Biochemist: The target is a HIRAN domain-containing protein from Zavarzinia.

Target sequence: MRNVDGSSRQQILTRCRAGDPVELRPEPTNPHDSNAVAVYVSGRQVGYVSRQKAPRILRDIECSRIIFVSVYKVSGGTKEKPSRGIVLYVAVRA

Starting binder: MRRYRLIFEQTINFDDGGEERELRIYVFAAEDDGETVYFVLLELDEDDDEVTAEFRFRNTSPERAKRFALNLAEAIIKQGILPADVNFYILE

Computed backbone of the complex, before any changes:
Amino acid sequence: MRNVDGSSRQQILTRCRAGDPVELRPEPTNPHDSNAVAVYVSGRQVGYVSRQKAPRILRDIECSRIIFVSVYKVSGGTKEKPSRGIVLYVAVRA
Amino acid sequence: MRRYRLIFEQTINFDDGGEERELRIYVFAAEDDGETVYFVLLELDEDDDEVTAEFRFRNTSPERAKRFALNLAEAIIKQGILPADVNFYILE
């Protein structure tokens, strides 16, 4: 999938490393899912939070509990699983 | 057996409600199964009462580990958060 500026999300993920800062952008007006949360790295979208996990992250955002988000690891990109995914490390206040 | 090397250390002194506090920032590196692993330790004040969260990062760089540590330290100081009150979860 490509961003508005034509950049490939999969290519962006090849450059992501653990510790990189992540921005989460809720999309409450998304016509396909009002719980959608876009995941950005270095100002470019790399994907969405999964449907199963989005409600928790939205609650933490709404309650102002999120301190910051970073990359935990990039999954996939192997022969067996060529499509890459991103795993996030979410810092929250108690 | 894993041996940790200190690769970055910084101390930040700041005023927290009229009390001078000291936040110490450490980044360590170790070899684990052919990979360099980084972890970050933040300590508030000089005694061991305030233990920071540890983060173990694989497949990254010392610069990224340092940046993560400094971002966390900034959040602690700016938001008035104790290191012990920072929780983490992994979102797959």

Structural biologist: All structures and outcomes here are computed predictions; no binding was measured.

Biochemist: What does F55Q+R56E do to the binder?

Structural biologist: Phe55 rests against the target's Tyr89, and Arg56, next along the strand, grazes its Tyr72. Predicted binding is weaker, so the starting binder remains the working design. Gln55 still reaches Tyr89, while Glu56 makes no lasting contact. An amide may be a poorer partner for that ring, though the charge reversal could also matter.

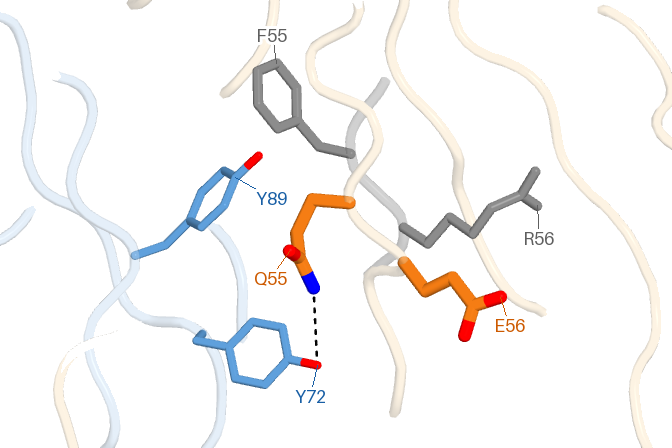
F55Q+R56E near the target's Tyr72 and Tyr89, with old side chains gray, new ones orange and target residues blue. In every panel, a dashed line is a polar contact in that particular model; the discussion ignores those that don't recur across predictions.

Biochemist: And F55W+I90R?

Structural biologist: Like Phe55, Ile90 on binder strand 5 touches the target's Tyr89, and it also meets Tyr72. The pair is expected to hurt and is dropped. Trp55 adds the target's Gly19 and Arg90 hydrogen-bonds to Tyr72, but extra bulk or a partly buried charge may outweigh those gains.

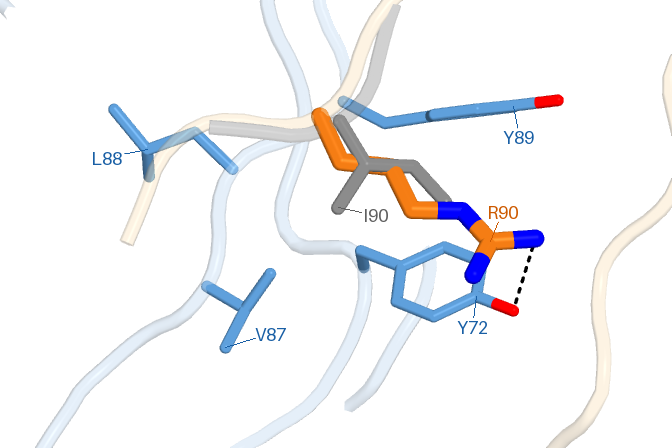
I90R beside the target's Tyr72 and Tyr89.

Biochemist: What about D48E+Q79N?

Structural biologist: Asp48 is in a loop with no steady hold on the target; Gln79, in the binder's helix, hydrogen-bonds to the target's Arg93. This candidate is predicted to bind more tightly and becomes the working design. Asn79 keeps that bond and settles against the target's Ile67 and Arg93. Glu48 stays clear, so the shorter amide is the likelier, though unproven, cause.

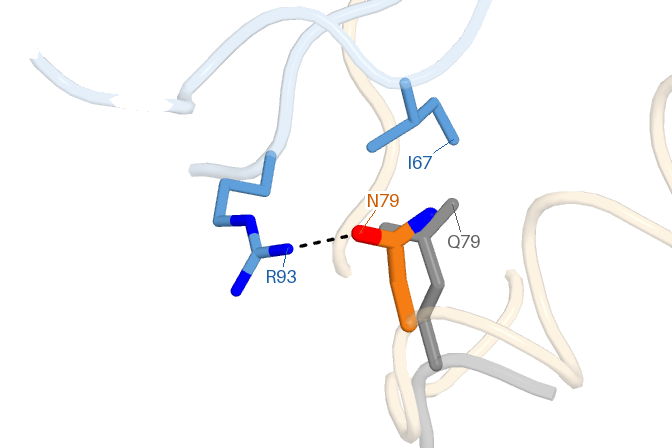
Q79N with the target's Ile67 and Arg93.

Biochemist: How does R56K+I81L fare?

Structural biologist: Arg56 now has no stable contact, and Ile81, in a loop, leans on the target's Ile67 and Arg93. The predicted effect is positive, and both edits carry forward. Lys56 brushes the target's Tyr72, Leu81 touches Ile67, and the binder's Ala75 shifts from Ile67 to the target's Phe68. Leucine's different branching may seat the helix better.

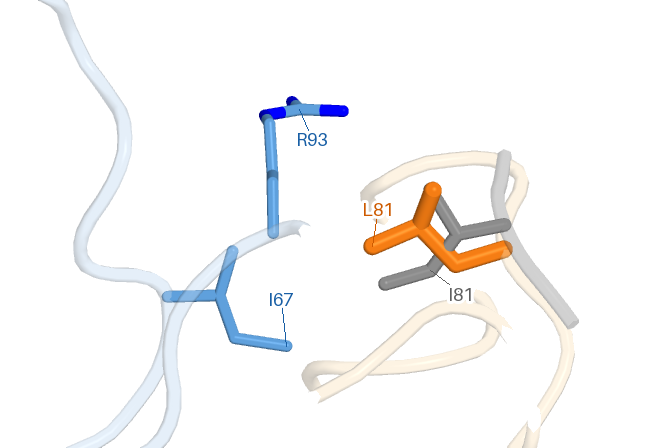
I81L by the target's Ile67 and Arg93.

Biochemist: Then K56R+F57Y?

Structural biologist: Lys56 only skims the target's Tyr72, and Phe57 beside it covers the target's Ala18. The candidate is predicted to bind more weakly and is set aside. Arg56 drifts clear and Tyr57 extends to Tyr72 and Lys73, while the binder's Phe68, Val86 and Leu91 lose some packing. The larger ring may nudge the binder out of place.

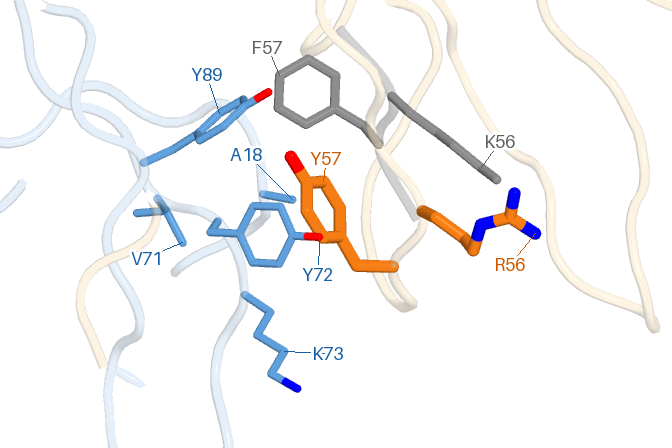
F57Y+K56R near the target's Ala18, Tyr72 and Lys73, with the old binder overlaid on the new pose.

Biochemist: What happens with F68M+F88M?

Structural biologist: The binder's helical Phe68 nestles among the target's Gly19, Phe68, Ser70 and Tyr89; Phe88, on strand 5, meets the target's Tyr89 and Ala91. Predicted binding is much weaker, so both rings stay. The methionines reach the same partners, but the binder's Thr60 lets go of Ala18. Flexible chains probably brace this surface less well than flat rings.

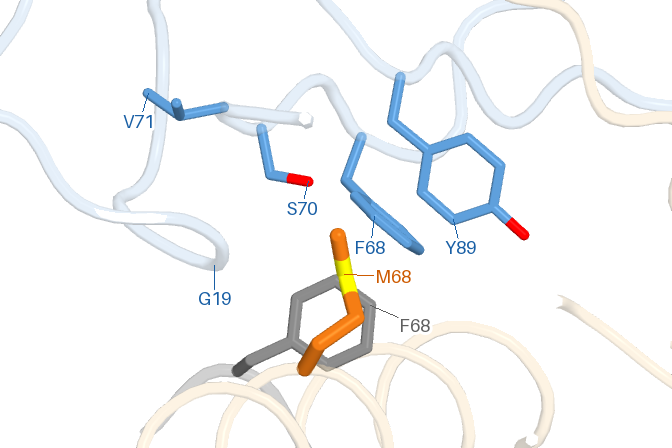
F68M amid the target's Gly19, Phe68, Ser70 and Tyr89.

Biochemist: And T60F+F88L?

Structural biologist: Thr60, in a loop, touches the target's Ala18 and hydrogen-bonds to its backbone; Phe88 lies as before. These edits are predicted to impair binding and are discarded. Leu88 keeps its partners and Phe60 still touches Ala18, but without a hydroxyl the bond disappears, which plausibly contributes.

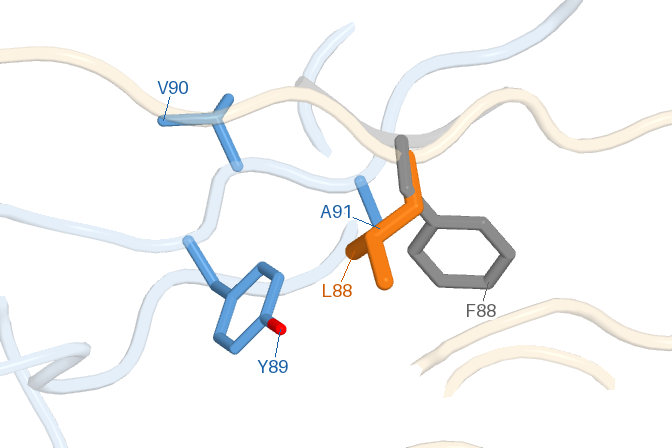
F88L against the target's Tyr89, Val90 and Ala91.

Biochemist: What of Y89N+E92N?

Structural biologist: The binder's Tyr89 contacts the target's Ile57, Val90 and Val92, pairing backbones with Val90. Terminal Glu92 brushes the target's Lys53, Ile86 and Val87. The predicted effect is strongly negative, and neither edit is kept. The binder shifts: Asn89 loses the pairing, and Asn92 bonds to the target's Gln10 and Arg84 backbone. A small polar residue at 89 probably cannot anchor the strand on these nonpolar side chains.

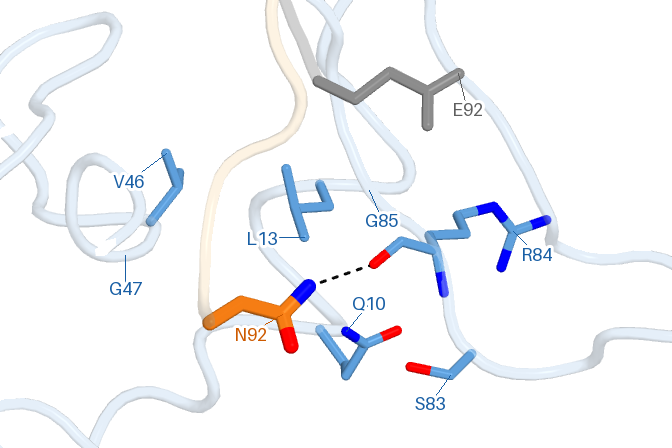
E92N near the target's Gln10, Leu13 and Arg84, with the old binder overlaid on the new pose.

Biochemist: How about F57L+R64Y?

Structural biologist: Phe57 covers the target's Ala18, while helical Arg64 lies along its Arg17 and forms a salt bridge with its Asp20. This is expected to hurt badly, so the working design stands. Leu57 moves to the target's Tyr89, Tyr64 hydrogen-bonds to Ser70, and the binder's Thr60 releases Ala18. Losing the charge pair may unmoor this end.

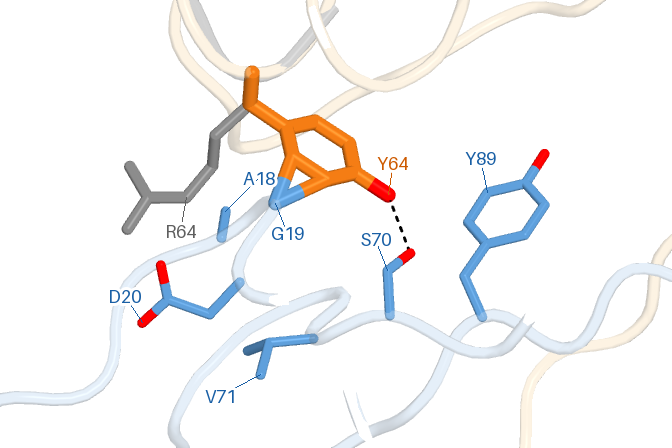
R64Y by the target's Ala18, Gly19, Asp20 and Ser70, with the old binder overlaid on the new pose.

Biochemist: And F57L+Y89M?

Structural biologist: Again Phe57 starts at the target's Ala18, and the binder's Tyr89 at the target's Ile57, Val90 and Val92. The combination is predicted to improve binding and becomes the working design. Leu57 spans the target's Ala18 and Tyr89, and the Lys56 backbone bonds to that tyrosine. Met89 retains the strand pairing and both valines, suggesting that a nonpolar chain suffices there. Leucine's acceptability here also points to R64Y as the previous candidate's problem.

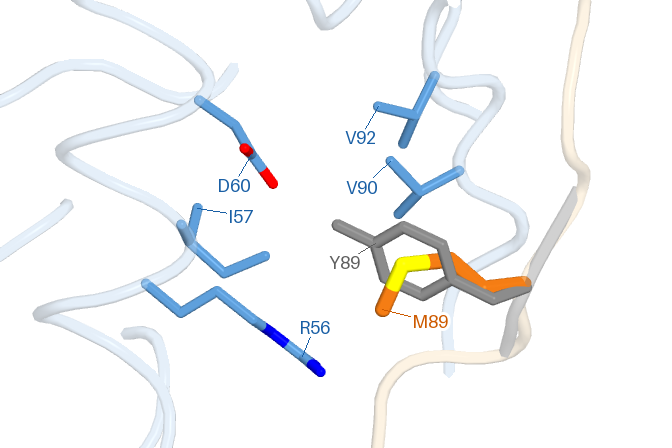
Y89M with the target's Ile57, Val90 and Val92.

Biochemist: What does F55E+N59E give?

Structural biologist: Phe55 rests on the target's Tyr89, and Asn59, in a loop, grazes its Arg17 and Ala18. Predicted binding is far weaker, and the pair is dropped. No reliable binding arrangement emerges, so there are no contacts to interpret. Trading ring packing for a charge could be costly, but Glu59 may share the blame.

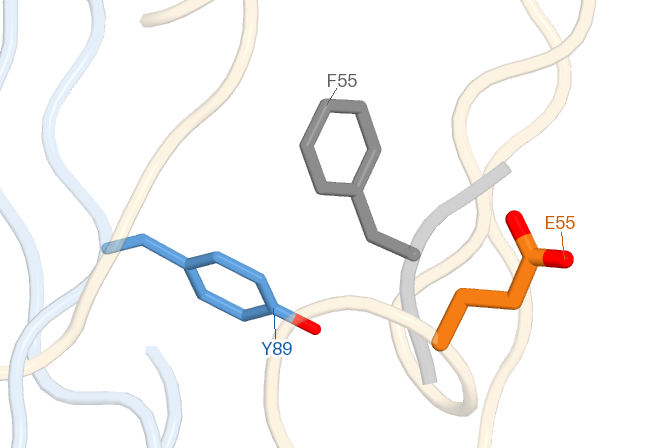
F55E by the target's Tyr89, with the variant laid onto the earlier design's pose.

Biochemist: What about N71R+E92N?

Structural biologist: Helical Asn71 touches the target's Phe68, and Glu92 its Val87. Predicted binding is essentially unchanged, so the working design stays. Arg71 adds the target's Pro21 and a bond to the Val69 backbone; the Asn92 backbone bonds to Lys53. Such bonds may merely replace ones to water. Asn92 seems tolerable, which implicates Y89N in the earlier shift.

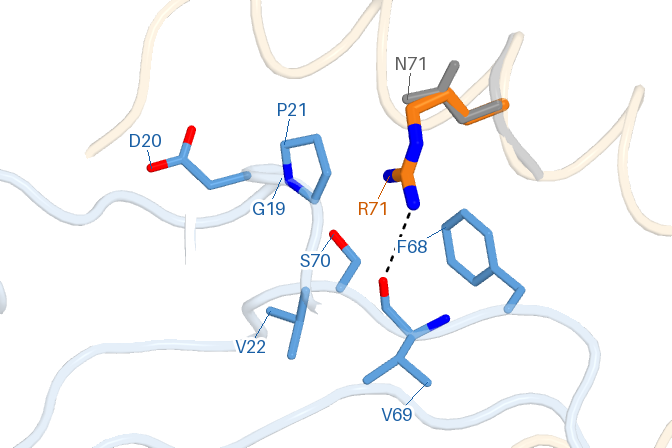
N71R near the target's Pro21, Phe68 and Val69.

Biochemist: And N71R+I76V?

Structural biologist: Asn71 starts as before, and Ile76, further along the helix, just reaches the target's Ile67. The predicted effect is negative; neither edit carries forward. Arg71 repeats its new contacts, but Val76 falls short of the target, and the binder's Asn87 loses Ala94. The shortened side chain is the likelier cause.

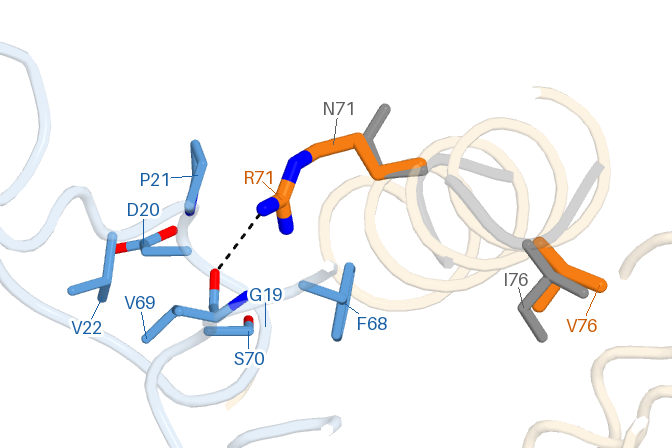
N71R+I76V, with the target's Pro21, Phe68 and Val69 drawn.

Biochemist: How does N59E+N87V turn out?

Structural biologist: Asn59 skims the target's Arg17 and Ala18; Asn87 pairs backbones with its Val92 and touches Ala94. The candidate is predicted to bind much more weakly and is discarded. Val87 keeps those contacts and Glu59 additionally brushes Val74, so contacts don't explain it. Glu59 is suspect, having appeared in another steep decline.

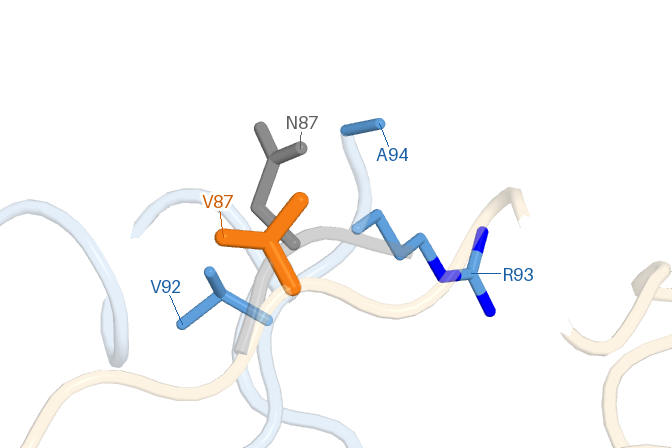
N87V alongside the target's Val92, Arg93 and Ala94.

Biochemist: What about L57F+N79Q?

Structural biologist: Leu57 spans the target's Ala18 and Tyr89, and Asn79 lies against its Ile67. Restoring the original residues is expected to hurt considerably, so the working design holds. Phe57 adds Gly19, and Gln79 bonds to Arg93 and the Ile67 backbone. Yet the binder's Phe68 loses the target's Tyr89, and Ala75 loses the target's Phe68. The larger residues may lift the helix.

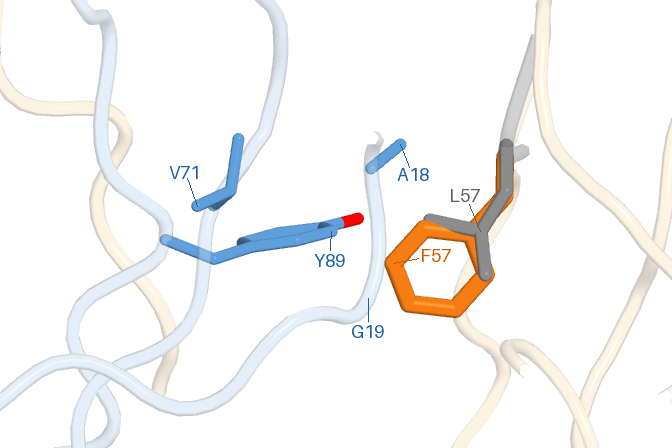
L57F beside the target's Ala18, Gly19 and Tyr89.

Biochemist: And L57F+N79T?

Structural biologist: The same Leu57 and Asn79 contacts are at stake. Predicted binding is again much weaker, and the edits are dropped. Phe57 and Thr79 keep the old partners, leaving no clear explanation. The shared Phe57 suggests this design prefers leucine, although both candidates also give up Asn79.

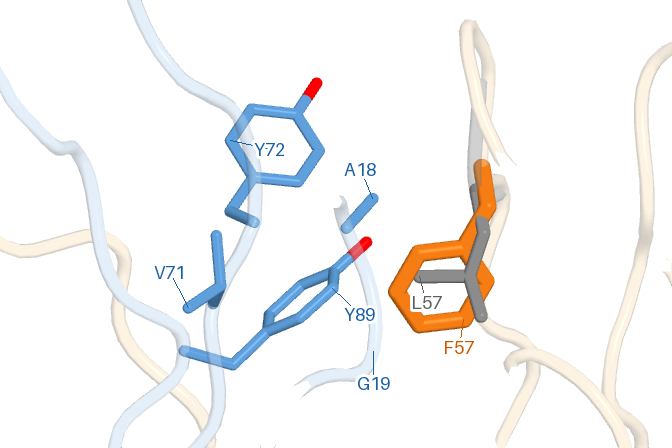
L57F near the target's Ala18, Tyr72 and Tyr89.

Biochemist: What does T60V+F68N do?

Structural biologist: Thr60 bonds to the target's Ala18 backbone, and the binder's Phe68 sits among the target's Gly19, Phe68, Ser70 and Tyr89. The pair is predicted to impair binding severely and is not kept. The model cannot place the binder with confidence, plausibly because the hydroxyl and the ring vanish together.

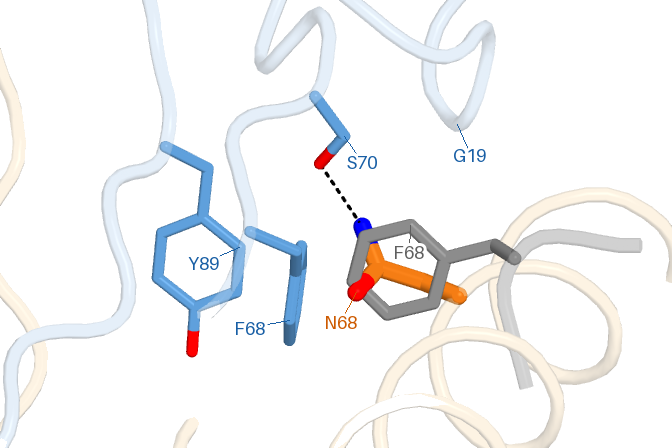
F68N with the target's Gly19, Phe68, Ser70 and Tyr89.

Biochemist: Which design is best overall?

Structural biologist: The one carrying D48E+R56K+F57L+Q79N+I81L+Y89M. Its interface is confidently modelled, and its predicted binding is far stronger than the starting binder's.

Final binder: MRRYRLIFEQTINFDDGGEERELRIYVFAAEDDGETVYFVLLELDEDEDEVTAEFKLRNTSPERAKRFALNLAEAIIKNGLLPADVNFMILE

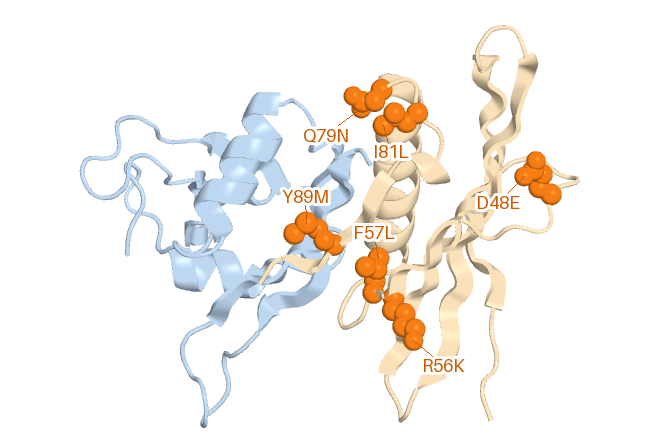
The final complex, with the target pale blue, the binder pale orange and side chains that differ from the start as orange spheres.

Biochemist: So what does this target want?

Structural biologist: The predictions favor a binder strand paired with the target's, with the backbones of Asp85, Asn87, Met89 and Leu91 bonding to the target's Ala94, Val92, Val90 and Leu88. Positions 88 to 91 suit nonpolar side chains. Around the target's Phe68 and Tyr89, the models prefer phenylalanine at binder positions 55 and 68 and leucine at 57. The target's Ala18 backbone calls for Thr60's hydroxyl, its Asp20 for Arg64's positive charge, and its Ile67 for Asn79 and Leu81.

The predictions disfavor removing those rings, glutamate at 59, a small polar residue at 89, and adding hydrogen bonds at the expense of packing. Since every candidate changes two positions, each individual preference remains an inference.